# Designing a minibinder against ribosome-recycling factor

A tryptophan on a loop marks this site on the ribosome-recycling factor of Brucella suis, with a tyrosine on another loop and a patch of polar side chains nearby. Every structure and every change in binding described here comes from computation, not measurement.

Target sequence: MSDAFDINDLKRRMEGAVNALKHDLGGLRTGRASASLLEPITIEAYGSTMPINQVANISVPESRMLSVSVWDKSMVGAVERAIRDSGLGLNPITDGMTLRIPLPELNEQRRKELVKIAHQYAEQGRIAARHVRRDGMDQLKKLEKDSVISQDESRVLSEKVQKLTDDTIAEMDKIVAVKEGEIMQV

Starting binder: SKDERMARFMSELAPLFSIMASRGDLEGAREQHSRTVSELKKAKDEESARKVYEKAKKELEEAIRKQ

The two are predicted to dock like this:
Amino acid sequence: MSDAFDINDLKRRMEGAVNALKHDLGGLRTGRASASLLEPITIEAYGSTMPINQVANISVPESRMLSVSVWDKSMVGAVERAIRDSGLGLNPITDGMTLRIPLPELNEQRRKELVKIAHQYAEQGRIAARHVRRDGMDQLKKLEKDSVISQDESRVLSEKVQKLTDDTIAEMDKIVAVKEGEIMQV
Amino acid sequence: SKDERMARFMSELAPLFSIMASRGDLEGAREQHSRTVSELKKAKDEESARKVYEKAKKELEEAIRKQ
Repeated sequence: MSDAFDINDLKRRMEGAVNALKHDLGGLRTGRASASLLEPITIEAYGSTMPINQVANISVPESRMLSVSVWDKSMVGAVERAIRDSGLGLNPITDGMTLRIPLPELNEQRRKELVKIAHQYAEQGRIAARHVRRDGMDQLKKLEKDSVISQDESRVLSEKVQKLTDDTIAEMDKIVAVKEGEIMQV
Repeated sequence: SKDERMARFMSELAPLFSIMASRGDLEGAREQHSRTVSELKKAKDEESARKVYEKAKKELEEAIRKQ
């Protein structure tokens, strides 16, 4: 492997695109309760803005119910308000220091909308992977033109970049297929 | 700042509180949380706060191990 071309940099960039896709897909509500649903919600604690999972324990006692057990009694009201005002359509029921949050079932139309969004995120990820591939291929063309690497070295490295890209896109497709199955599951 | 230090240490401890509570000792997790907040409020500087943090971390890890 030539010191002039760093395929590990491309690997890191491809992994970044996969992780961004995972993160985007994690934000899609699937109709099943998950602690991650509350991740965007923040409150003021200790003079700072903190995610709700740092001031409470979030659990899933049932498939369509979240339970939020607040550590500090003084924060129960603020946590309830933050959840109610989050725009996620959540209506917490307060029971002492614990908030119970029922989740409504997703109808078929909403499931189709979420599947469409999931595929949009996957396309964004594939575009990012292809951009990394193009950048890598352009680097190899320049190195070959400048005689830093041979024609044979350029061909071998180009094949490695293509393989890396194909593997990355296949991984993205698998991740989306799993998420689509989760969204469509009743 | 003192507030930033508090938020940082409590953020680092949050997973341990959650593990302890999830394994069935919610009240113990709340007691430890209250004690840790109180002790961090009394800490004068970063070094003192770090000692409080390290103590709380060890106590939480031991409690979890015993579960």

The binder's first helix runs from target Y46 past Q54 to N57 and W71, while its second helix lies mainly against W71. Each step tests a binder substitution against the incumbent, the best design so far.

## The Y46 loop and the outer surface

What does D3→Y do to complex formation with the target? Complex formation is predicted to be disfavoured, so D3 stays. This first-helix aspartate rests against target Y46 and G47. The tyrosine variant cannot be placed reliably, which leaves the cause unclear.

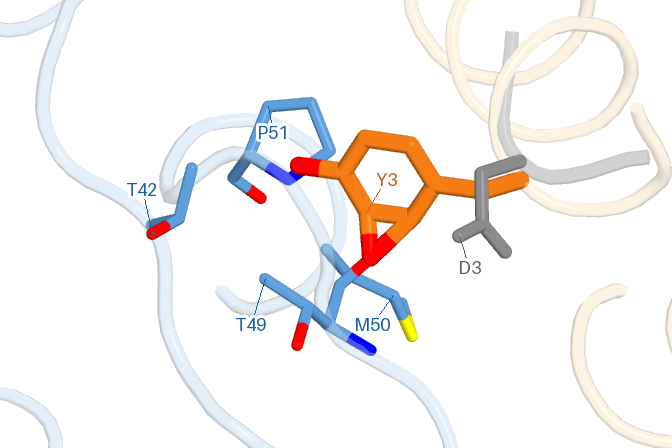
D3→Y near target T42, T49, M50 and P51, with the old binder laid onto the new pose, the old side chain gray, the new one orange and target residues blue. Throughout, dashed lines are the polar contacts of just the one model drawn; the text goes by what most predictions agree on, which may be fewer bonds.

How does the binder substitution S48→E change affinity? Predicted affinity is about the same, and serine is kept. Neither residue makes lasting contact from this third-helix position, so the added charge probably has little bearing on the interface.

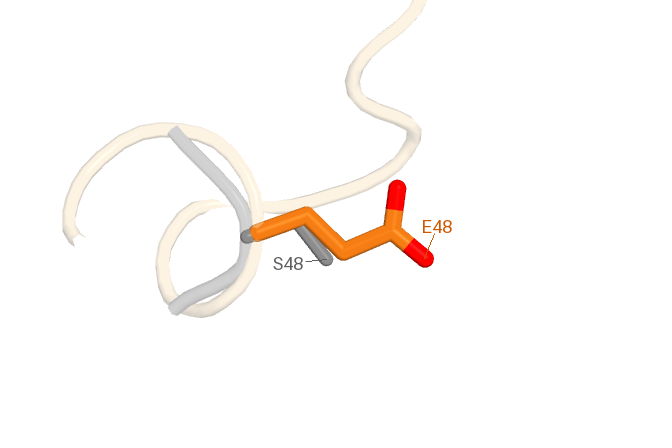
Binder S48→E, with no target residue close enough to be drawn.

## The second helix and W71

Is the H33→A variant worse at binding than the incumbent? Yes, it is predicted to be worse and is dropped. Binder H33 hydrogen-bonds to target Y46 and lies against W71. The variant has no dependable pose, but alanine is plausibly too short to cover the tryptophan.

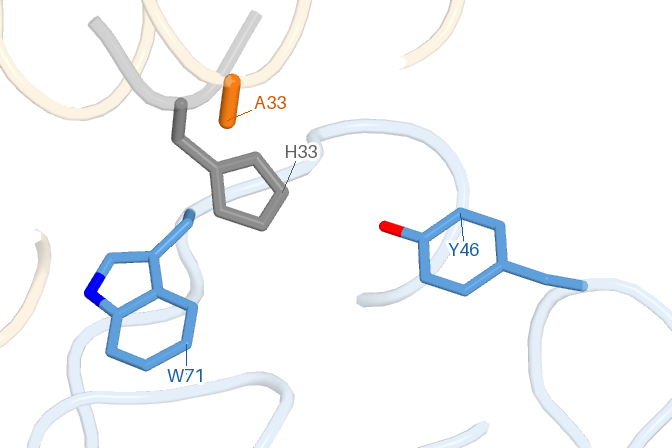
H33→A beside target Y46 and W71.

What is the effect of R30→I on complex formation? The prediction disfavours the complex, and R30 remains. This second-helix arginine hydrogen-bonds to the backbone of target V70 and M97 while leaning on W71 and M97. Isoleucine's shorter, nonpolar side chain cannot make such bonds, a likely explanation, although the variant's placement is uncertain.

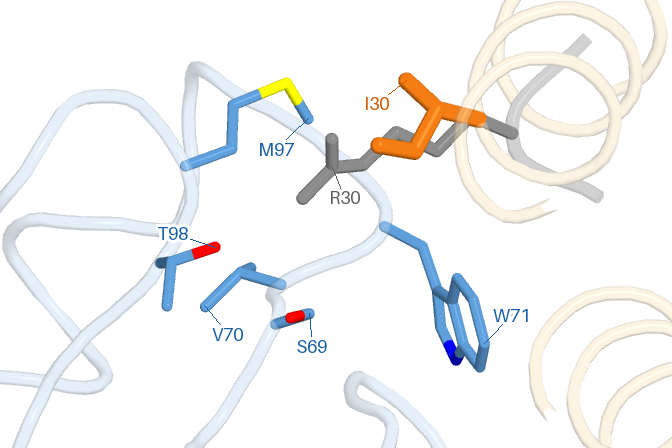
R30→I with target S69, V70, W71, M97 and T98.

## Along the first helix

How does S18→K change affinity for the target? It is expected to lower it, so serine stays. Binder S18 only grazes target A56, N57 and W71. No trustworthy pose emerges with lysine, whose long, charged side chain may be hard to accommodate here.

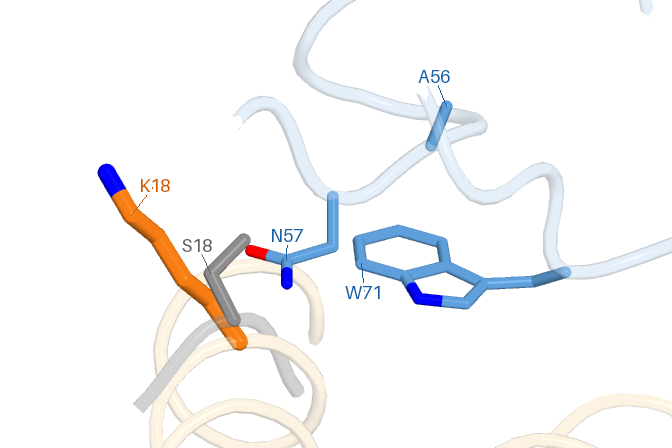
S18→K with target A56, N57 and W71.

Does the D3→F variant bind less well than the incumbent? No, it is predicted to be roughly equivalent, and D3 is retained. Whether phenylalanine keeps the aspartate's contacts with target Y46 and G47 is unknown, because its pose is unreliable. Still, a ring alone seems unable to explain why tyrosine fares worse.

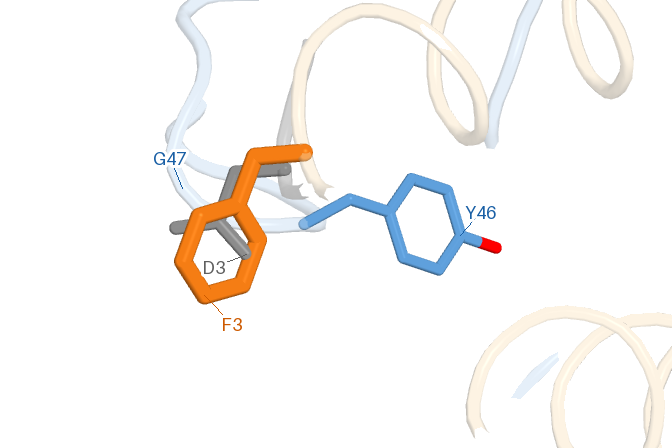
D3→F beside target Y46 and G47.

What does L16→Y do to complex formation? It is predicted to leave it essentially unaffected, so leucine stays. Although binder position 16 belongs to the first helix, neither side chain steadily engages the target.

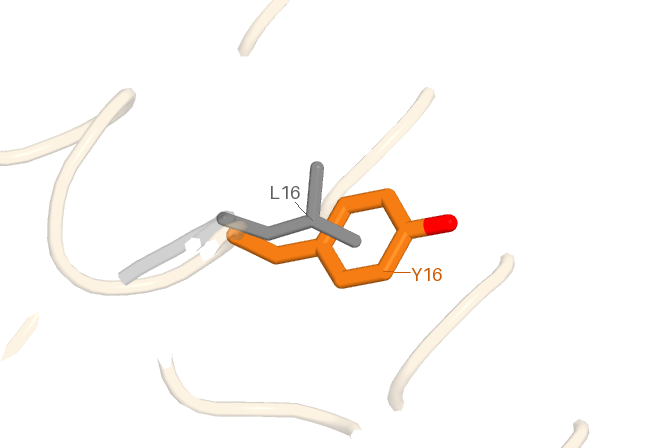
L16→Y, with no target residue near enough to be shown.

How does A21→W alter affinity? Computed affinity falls, and the substitution is discarded. Binder A21 fits its methyl group against target N57 and W71. A bulky indole may overfill that space, though no reliable pose confirms a clash.

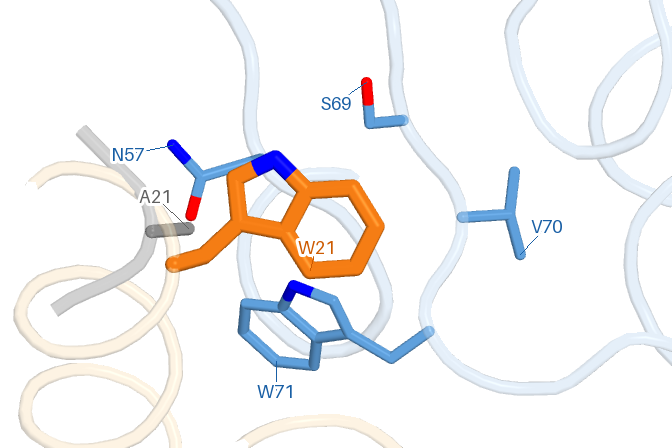
A21→W with target N57, S69, V70 and W71.

Is the A7→N variant a weaker binder than the incumbent? Yes, it is modelled as weaker, so alanine remains. Binder A7 brushes target Y46, S48 and M50. The variant's placement is doubtful, but a larger, polar amide may lack room or hydrogen-bond partners there.

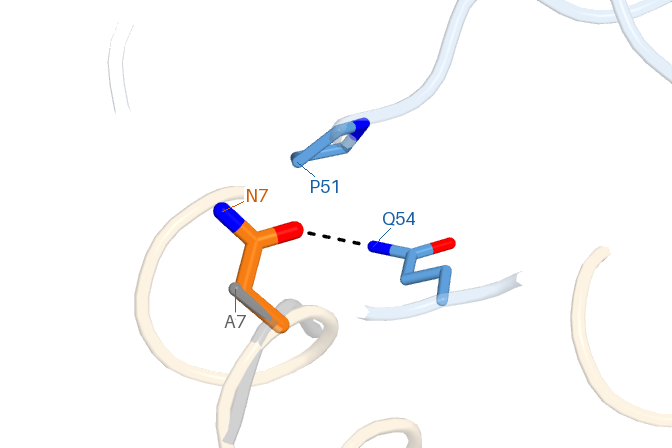
A7→N near target P51 and Q54, with the old binder laid onto the new pose.

What effect does E4→R have on complex formation? Complex formation is predicted to be favoured, and this variant becomes the incumbent. Binder E4 just reaches target S48, whereas arginine lightly touches both Y46 and S48. The reversed charge or longer reach may help, but such faint contacts do not explain the gain.

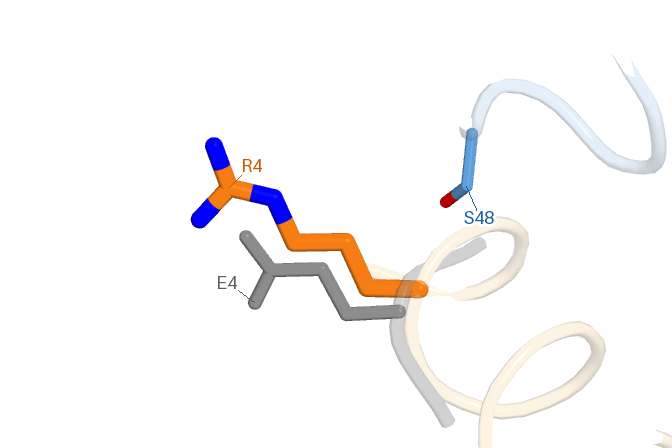
E4→R beside target S48.

## Around N57 and W71

How does S18→K change affinity now that the binder carries R4? Again it lowers predicted affinity and is rejected. Serine here skims target N53, A56, N57 and W71, and the lysine variant once more has no dependable pose. The repeat suggests a local mismatch of size or charge.

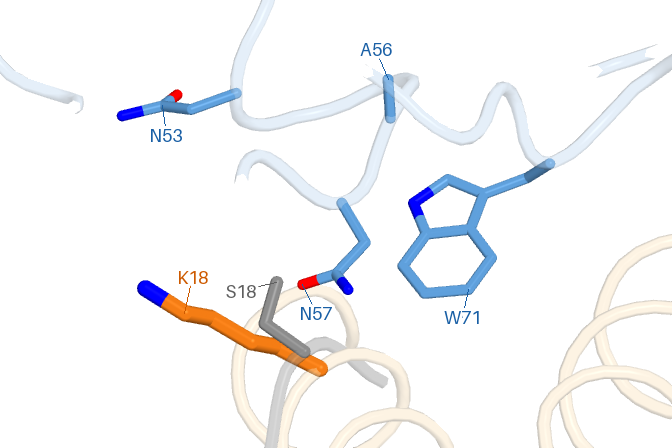
S18→K with target N53, A56, N57 and W71.

Is the H33→L variant worse at binding than the incumbent? No, predicted binding is about equal, and histidine is kept. In this incumbent, H33 lies against target W71 without its earlier hydrogen bond to Y46. Leucine preserves the W71 contact and also meets target D72. Set beside the alanine result, this suggests that bulk matters more here than histidine's polarity.

Elsewhere, gains and losses may cancel. Binder A14 reaches target W71 and binder S18 hydrogen-bonds to target N57, while binder D3 loses target Y46 and binder A21 loses target N57 and W71.

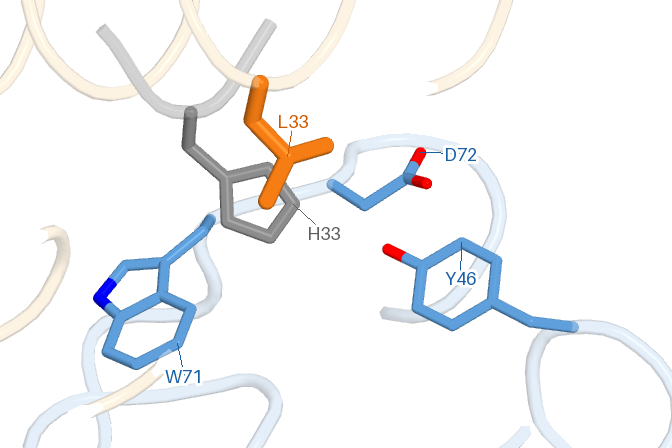
H33→L with target Y46, W71 and D72.

What does S18→N do to complex formation? The prediction favours the complex, so N18 joins R4 in the incumbent. Where serine makes only glancing contact, asparagine hydrogen-bonds to the backbone of target N53 and to target N57. Its neutral amide, both donor and acceptor, seems long enough to reach these partners without lysine's extra length and charge.

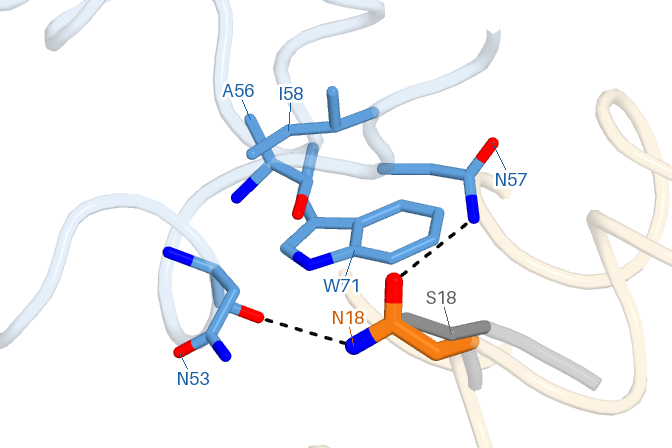
S18→N with target N53, A56, N57, I58 and W71.

How does S22→N affect affinity? It is expected to raise it, and N22 is carried forward. A helical turn beyond binder N18, both serine and asparagine hydrogen-bond to target N57. The amide may offer better geometry, and binder L26 now also rests against target W71, so the gain could have either source.

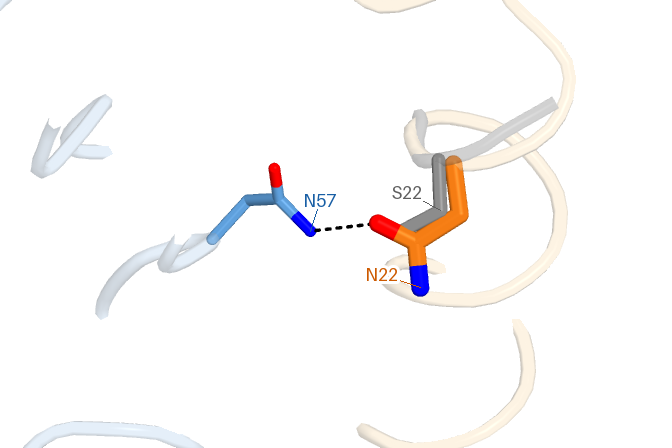
S22→N beside target N57.

## The edge near M50

Does the A7→G variant bind worse than the incumbent? No, it is computed to be about equivalent, and alanine stays. Glycine keeps light contact with target Y46, S48 and M50 but no longer reaches A45. Binder D3 also loses target Y46, and binder L26 loses target W71. Given the asparagine result, position 7 appears to tolerate shrinking better than a larger polar group.

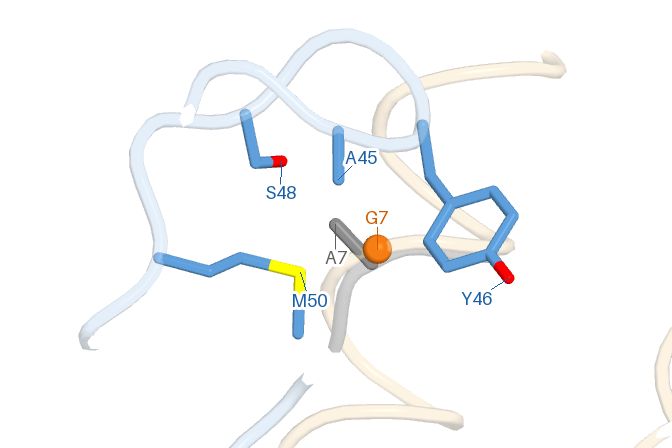
A7→G with target A45, Y46, S48 and M50.

## The whole interface

The best design combines E4→R, S18→N and S22→N. It is predicted to bind far better than the starting binder, with moderate confidence in the modelled interface.

Final binder: SKDRRMARFMSELAPLFNIMANRGDLEGAREQHSRTVSELKKAKDEESARKVYEKAKKELEEAIRKQ

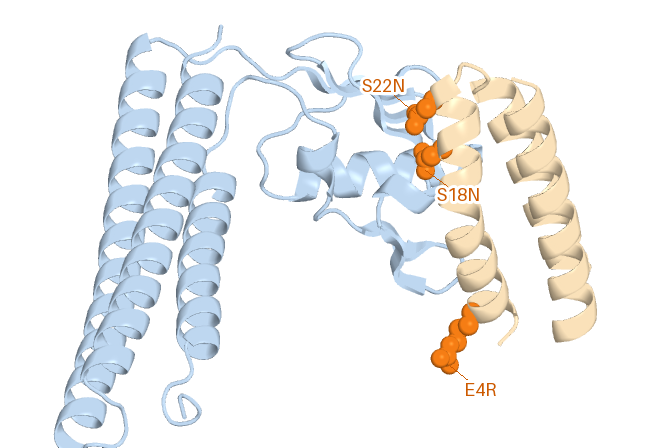
The final complex, with the target pale blue, the binder pale orange and the side chains that differ from the start as orange spheres.

The predictions favour a binder that covers both aromatic residues of the site. Target Y46 is met by binder D3 and the flexible, nonpolar M6 and M10. Target W71 is surrounded by binder F17, A21, L26, A29, R30 and H33. Within that group, the predictions favour arginine at 30, which also bonds to the target backbone, and a side chain as substantial as histidine or leucine at 33.

At the polar patch, they favour compact, neutral hydrogen-bonding groups. Binder N18 and N22 engage target N57, with N18 also reaching the N53 backbone, while binder S11 and A14 meet target Q54. At the rim, arginine is preferred to glutamate at binder position 4, for reasons that remain unclear.

The predictions argue against lysine at binder position 18, tryptophan at 21 and asparagine at 7, where space may be limited, and against tyrosine at 3, isoleucine at 30 and alanine at 33. The substitutions tried away from the interface, at 16 and 48, bring no predicted benefit.